# Editing a minibinder against a heptose phosphate adenylyltransferase

The starting design was a 67-residue minibinder, three helices and a tail, set against D-beta-D-heptose 1-phosphate adenylyltransferase from the TACK group. All structures and binding outcomes here were computed, not measured.

Target sequence: MVRRSRIILTTGVFDILHPGHIYLLRYAGRLKGKNGRLIVIIARDETVKRRKKRPPIFSEKERLILVRSLKFVDEAHLGYKPFSFRRVIKRFRPDAVVFGYDQDKIRSEFMEEAKREGWQVRVVKAPKMSSAKLNSSSKVLARIARLLSDKKLKLS

Starting binder: SFEEFLAALARFIRLYRAVRRGDNSPEALRELAQSAEYALENFPDLMIAYYEALGGGGDDDFDDFFN

Modelled complex:
Amino acid sequence: MVRRSRIILTTGVFDILHPGHIYLLRYAGRLKGKNGRLIVIIARDETVKRRKKRPPIFSEKERLILVRSLKFVDEAHLGYKPFSFRRVIKRFRPDAVVFGYDQDKIRSEFMEEAKREGWQVRVVKAPKMSSAKLNSSSKVLARIARLLSDKKLKLS
Amino acid sequence: SFEEFLAALARFIRLYRAVRRGDNSPEALRELAQSAEYALENFPDLMIAYYEALGGGGDDDFDDFFN
Repeated sequence: MVRRSRIILTTGVFDILHPGHIYLLRYAGRLKGKNGRLIVIIARDETVKRRKKRPPIFSEKERLILVRSLKFVDEAHLGYKPFSFRRVIKRFRPDAVVFGYDQDKIRSEFMEEAKREGWQVRVVKAPKMSSAKLNSSSKVLARIARLLSDKKLKLS
Repeated sequence: SFEEFLAALARFIRLYRAVRRGDNSPEALRELAQSAEYALENFPDLMIAYYEALGGGGDDDFDDFFN
């Protein structure tokens, strides 16, 4: 008996790869199962500017390549102009869409549209990354802050 | 070790800066992504501390669930 491959979709800006992005993508990747796929939809530059009132640090082409280069991402694609859940769902027909811990607004928008449109898709909220140890890391933060004053560790 | 973290972070920063200067070939971007992935997989707590030290969690990136 041949089982249909499970398709997991997630979306985001993925501007500068950071711990939260990696956590989200690994979590979403675990949901796909043995023969499944993780598909990532990269927000277009126009979508980012509209929502954040500023351009991203990396262009959409750069962000696409960055995400495609991660071990656990099977496919990455640019989103639509304008952004469209309908077109993404129609094209990729995912079994589930995964939203990050802090993506409550876009998750709610998706759930409302999915209900209105009758889409048969699971909506998943990824758990919070374990990062509640900030106070226990105060010595590390101070040490890193001193190294940043050296300018060797600044991104800019 | 902290020294290993600094080496991984230094590589990530060097590659990041090269891309920001315009050295953004697909290979350069792949190396940048892989350096970030390596650092985050091997030194997650230190990388979190580094990103927080860069500027904290401002209000940016509502389409990403982290800053």

The binder's first helix reached from target I57 and F58 to the target's C-terminal loop, around L153 and L155. Its second lay along target E62, I65 and L66. Its third met target H18, P19, M129 and L148, while F66 in the binder's tail rested against target H18 and G20.

Each step below applied substitutions to the working design, the best one up to that point.

## Step 1: A33L, D60N and D64P

With these substitutions, the binder was expected to bind far less tightly. Binder A33 had sat against target L66, while neither tail aspartate had a regular partner. The variant could not be placed reliably. Leucine may have crowded a spot suited to alanine, though the tail changes could also have mattered.

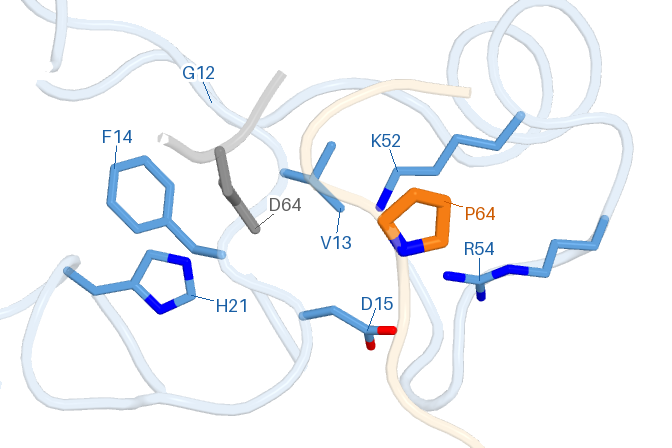
D64P overlaid on the earlier pose near target V13, D15 and K52, with the old side chain gray, the new one orange and target residues blue. The close-ups each come from a single predicted structure, whose polar contacts are dashed; the text follows the consensus of the predictions, so the two can differ.

## Step 2: V19I, A33L and E37K

Predicted binding strength for this variant was far lower than for the working design. Again no trustworthy pose emerged, making A33L a shared but unproven suspect. Binder V19 had touched target F58, and binder E37 had hydrogen-bonded to target K71's backbone. Placing a positive charge beside that lysine was plausibly another liability.

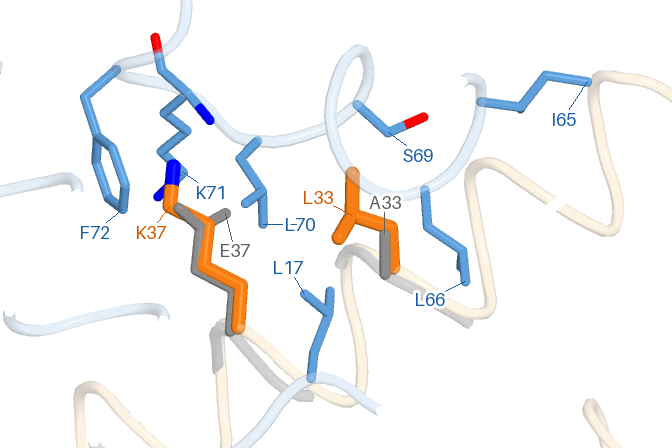
A33L and E37K overlaid on the earlier pose, with target L66, L70 and K71.

## Step 3: L40M, E41D and Y51W

What this trio produced was tighter predicted binding, and it became the working design. Binder E41 had only grazed target R26, but the shorter D41 formed a salt bridge with it, as did binder E37. Binder M40 kept target P19 and I22 while exchanging H18 for Y23. Binder W51 lost tyrosine's hydrogen bond to target L17's backbone, but its larger ring spanned target H18, P19 and L155. Both charge pairing and broader packing may have helped.

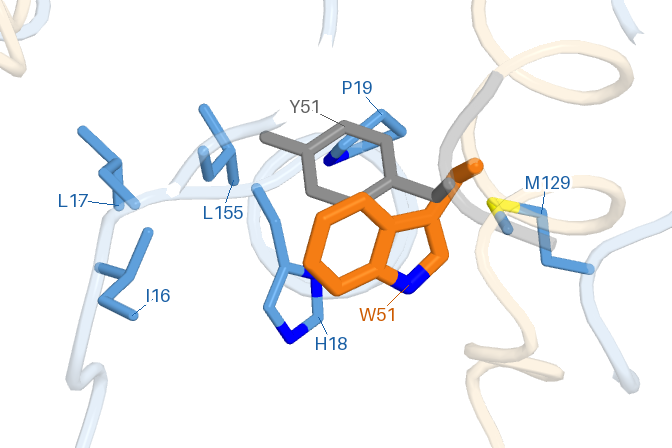
Y51W with target L17, H18, P19 and L155.

## Step 4: F12I, L46T and F66Y

For these substitutions, the computed binding verdict was strongly unfavorable. Binder I12 lost phenylalanine's contact with target L155, binder T46 lost target V140, and other first-helix contacts with target L147 and L153 disappeared. Binder residue 66, unengaged by now, gained a hydrogen bond to target T11 and nearby packing as tyrosine, apparently too little to compensate.

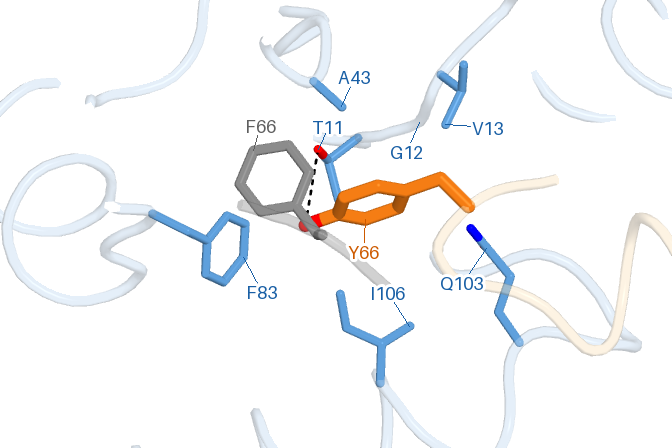
F66Y near target T11, F83 and I106, with the old binder overlaid on the new pose.

## Step 5: L6E

With L6E, the binder was expected to bind more tightly, and the substitution was carried forward. Leucine and glutamate both lay against target L147. Binder R17 gained contact with target K152, while binder L9 left target L153. The contacts offer no clear explanation, although a negative charge may suit this lysine- and arginine-rich end of the target.

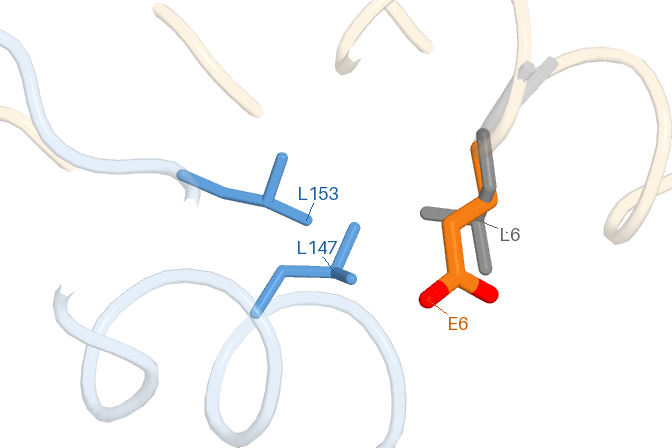
L6E with target L147 and L153.

## Step 6: A7E, Y50L and F66L

Modelled binding strength for this variant seemed level with the working design, which was retained. Binder L50 kept target L148 but, lacking a hydroxyl, lost the hydrogen bond to target L153's backbone. Binder position 7 remained unengaged, and binder L66 only brushed the target. The binder settled differently, gaining some contacts and losing others.

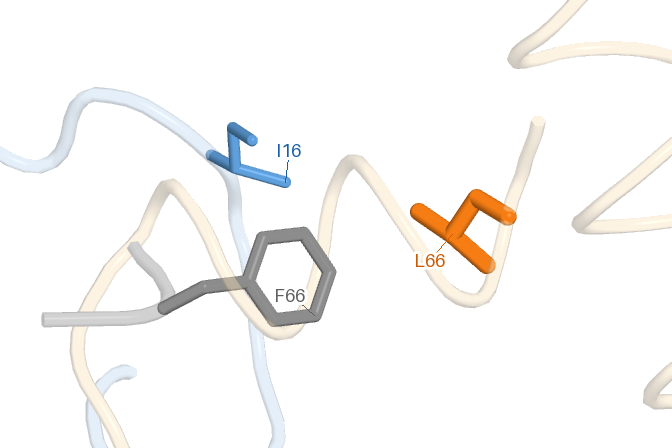
F66L near target I16, with the old binder overlaid on the new pose.

## Step 7: F12H, Y50L and G58S

These substitutions produced essentially unaltered predicted binding and were not kept. Binder F12 and G58 had been marginal contacts, so presumably had little to lose. Y50L again removed a hydrogen bond, while in the altered pose binder Q34 and E52 found new ones to the backbone of target S69 and S131.

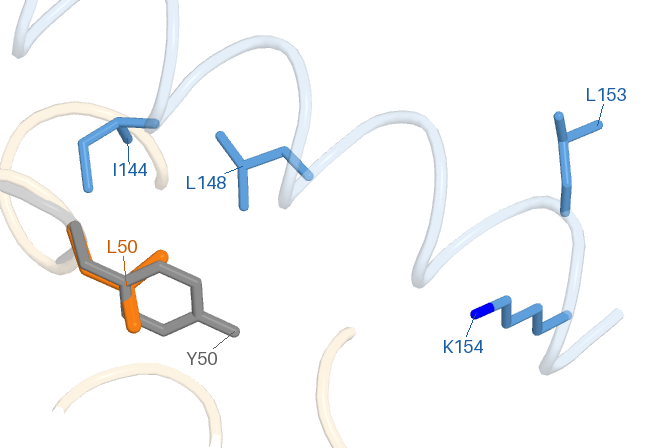
Y50L with target I144, L148 and L153.

## Step 8: E6L, N42Q and W51Y

Here the predicted binding verdict was unfavorable. Binder L6 still touched target L147, and binder position 42 stayed off the interface. Binder Y51 gained a hydrogen bond to target H18 but no longer reached target L155, and the pose moved. Undoing the helpful L6E probably contributed, and the smaller ring may have too.

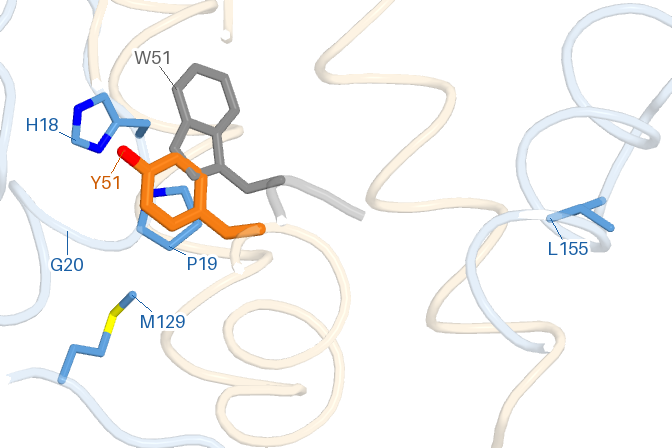
W51Y with target H18, P19, M129 and L155.

## Step 9: R30L, M40L and D60H

With these changes, the binder was expected to bind much less tightly. Binder L30 kept only a trace of arginine's contact with target S69, binder L40 traded target P19 for R26, and binder H60 lost a faint contact with target D102. Binder Y16 and R20 also came away from target F58, suggesting a disturbance beyond the edited sites.

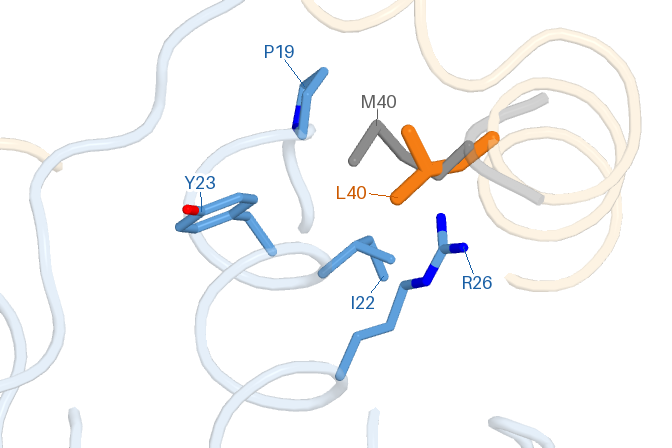
M40L with target P19, I22, Y23 and R26.

## Step 10: I13V, W51Y and A53D

Computed binding strength for this variant was lower than for the working design. Binder I13 had covered target L153, K154 and L155, whereas the smaller valine reached only L153. Binder Y51 also lost target L155, and binder D53 pressed a charge against hydrophobic target I144 and L148. Either thinner packing or that mismatch could explain the decline.

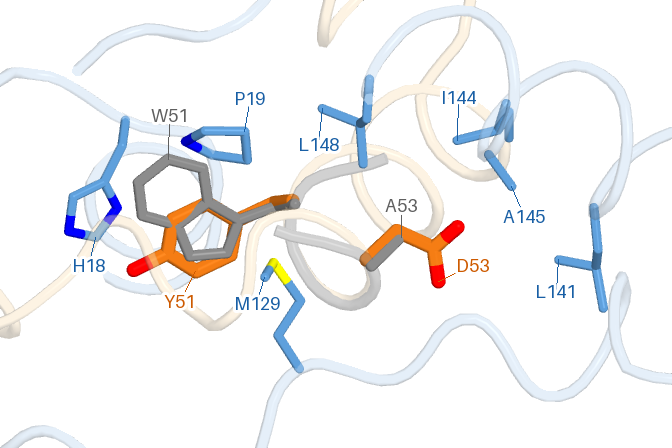
W51Y and A53D with target H18, P19, I144 and L148.

## Step 11: F12H

What F12H produced was about the same predicted binding, so the working design stood. Both rings only skimmed target L155, suggesting that phenylalanine contributed little here. Binder W51 lost its own contact with target L155 without evident cost, so that contact alone seemed dispensable.

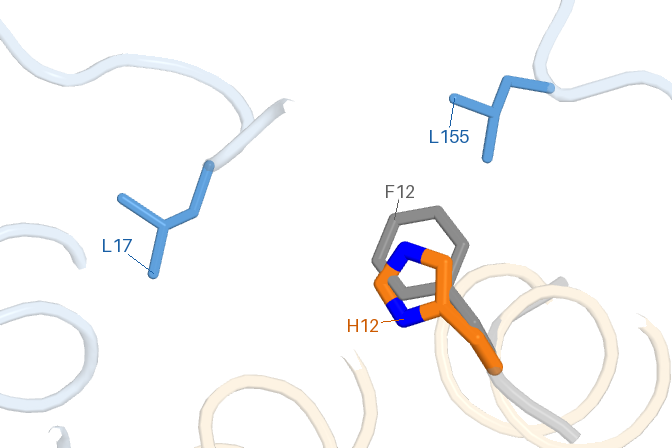
F12H with target L17 and L155.

## Step 12: Y50L

For Y50L alone, the modelled binding verdict was neutral, and tyrosine stayed. Leucine preserved contact with target L148 and gave up the hydrogen bond to target L153. As the binder repositioned, its L46 met target I144 while its F2 and E6 left target L147. The hydrogen bond appeared optional, perhaps because new packing offset its loss.

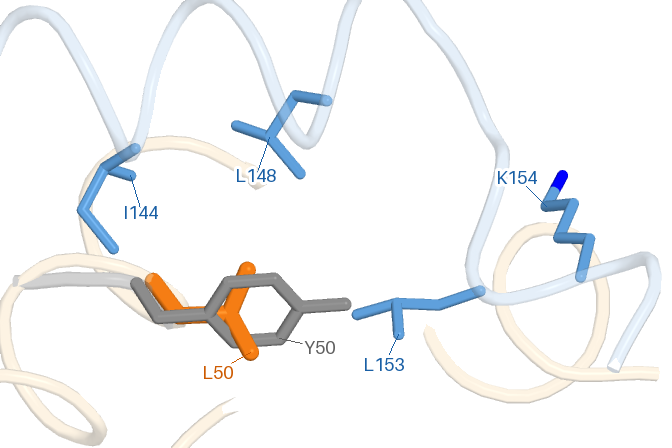
Y50L beside target L148, L153 and K154.

## Step 13: I13W, I48W and F65D

With this trio, the binder was expected to bind about as tightly, and nothing was carried forward. Binder W13 added a hydrogen bond to target L153's backbone, but binder R17 lost its bonds to target K151 and K154. Binder W48 kept target M129 and left S130 and S131 for a patch including P19, Y23 and Y101. Binder D65 made only glancing contact. The larger rings seemed to redistribute interactions without improving them.

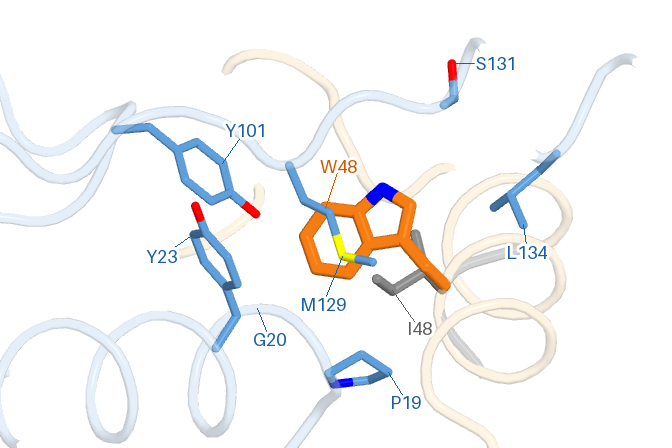
I48W with target P19, Y23, Y101 and M129.

## Step 14: P26E, W51Y and F62D

Predicted binding strength for this variant seemed level with the working design, which stayed in place. Binder E26 touched target I65 as proline had, and binder D62 just reached target H18. Binder Y51 again exchanged target L155 for a hydrogen bond to target H18. Tyrosine was tolerated in this company, which cautions against blaming it alone for steps 8 and 10.

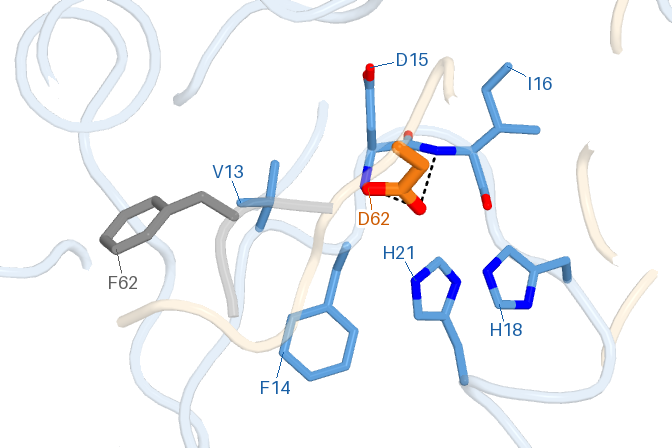
F62D near target D15, I16 and H18, with the old binder overlaid on the new pose.

## Step 15: E6F, L46A and D60S

These substitutions produced weaker predicted binding. Binder F6 lost glutamate's contact with target L147, and the short binder A46 lost target L134, leucine's partner in the working design. Binder position 60 still only grazed target D102. The losses on the helices were the likelier cause, and new tail contacts did not rescue them.

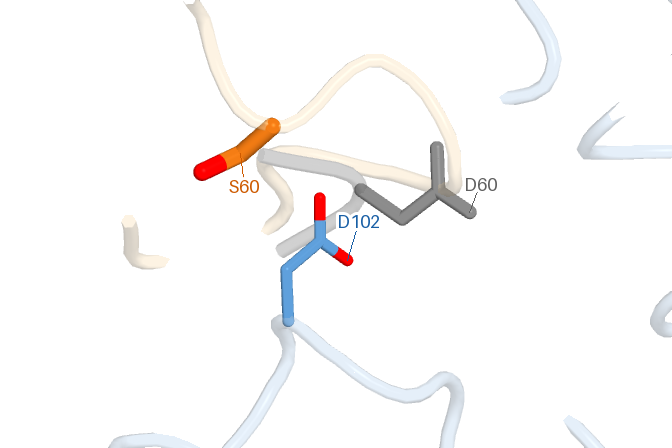
D60S near target D102, with the old binder overlaid on the new pose.

## Step 16: D41K, I48S and W51F

The computed binding verdict on this set was strongly unfavorable. The pose changed, and both binder positions 41 and 37 lost their salt bridges to target R26, plausibly because lysine repelled the arginine. Binder S48 retained only target M129, and binder F51 only target P19. Charge pairing and packing deteriorated together, so their effects could not be separated.

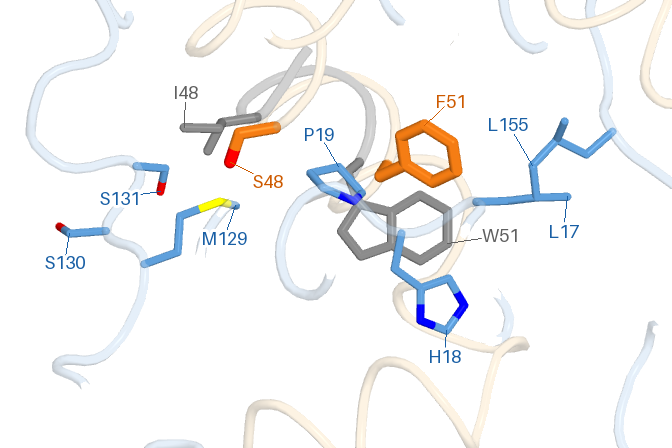
W51F and I48S with target H18, P19, M129 and S131.

## Step 17: E3L, Y16L and A49K

With these substitutions, the binder was expected to bind about as tightly, and they were set aside. Binder L3 lost glutamate's salt bridge to target R143. Binder L16 kept target I16 and F58 but not L155. Binder K49 reached target L134 and I144 more fully than alanine had, possibly balancing those losses.

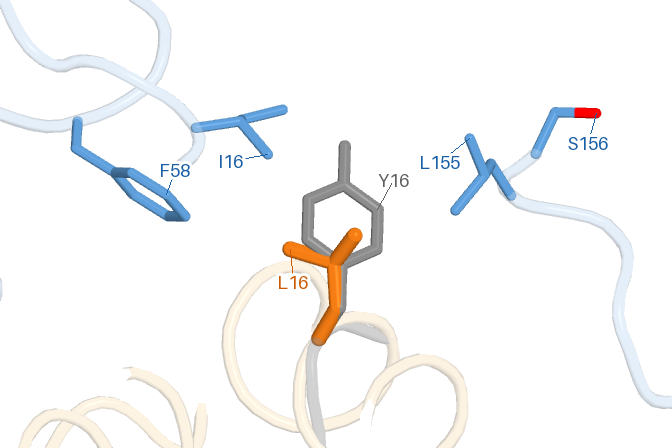
Y16L with target I16, F58 and L155.

## Step 18: E3D

Modelled binding strength for the E3D variant seemed level with the working design, so glutamate remained. The shorter aspartate still formed the salt bridge to target R143. Together with step 17, this suggested a tolerant position.

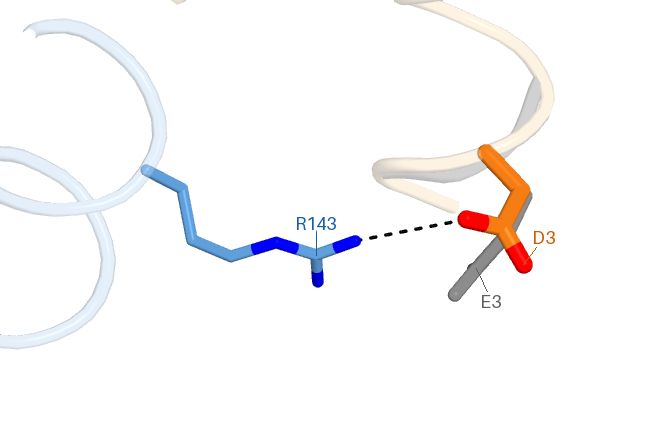
E3D with target R143.

## Step 19: Y50L, L54I and G58S

This combination produced essentially unaltered predicted binding and was not adopted. Binder L50 and I54 both held target L148, while losing the hydrogen bond to target L153 and contact with target L155, respectively. Binder S58 lost a slight contact with target D102. In the adjusted pose, the binder's tail met target I16 and I57, perhaps compensating.

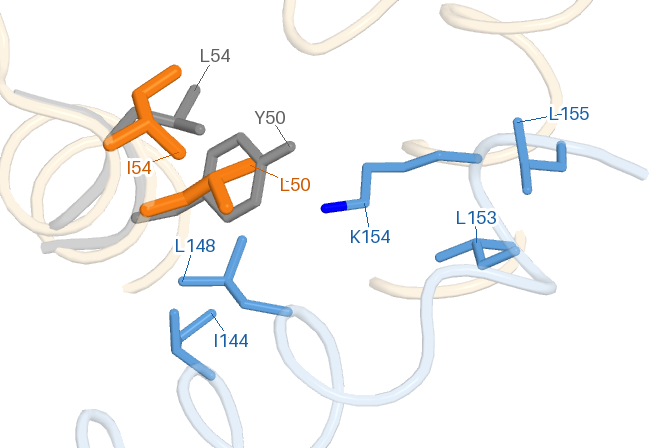
Y50L and L54I with target L148, L153 and L155.

## The final design and what this target wants

The best design combined L40M, E41D and Y51W from step 3 with L6E from step 5, and was predicted to bind far better than the start.

Final binder: SFEEFEAALARFIRLYRAVRRGDNSPEALRELAQSAEYAMDNFPDLMIAYWEALGGGGDDDFDDFFN

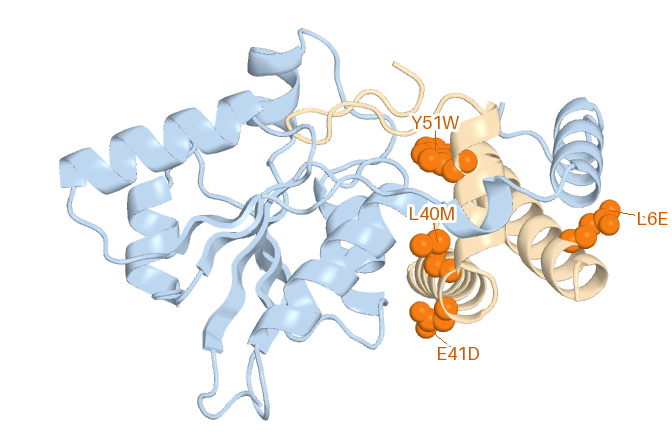
The final complex, with the target pale blue, the binder pale orange and the L6E, L40M, E41D and Y51W side chains as orange spheres.

The predictions favored acidic residues at binder positions 37 and 41, facing target R26, and glutamate at binder position 6, the only substitution shown to help by itself. They also favored broad hydrophobic coverage: binder M40 and W51 around target P19, binder I48 against target M129, and binder I13 along target L153 to L155. Binder Y16 and R20 covered target F58, while binder L29, L32 and the small A33 met target L66. Most of these preferences were inferred from contacts or grouped substitutions.

Binder positions 3, 12 and 50 tolerated some change, and extra tail contacts brought no predicted gain. The changes to avoid, each implicated only in combination, were added bulk at binder position 33, positive charge at 37 or 41, aspartate at 53, and smaller side chains at 13, 46 or 48.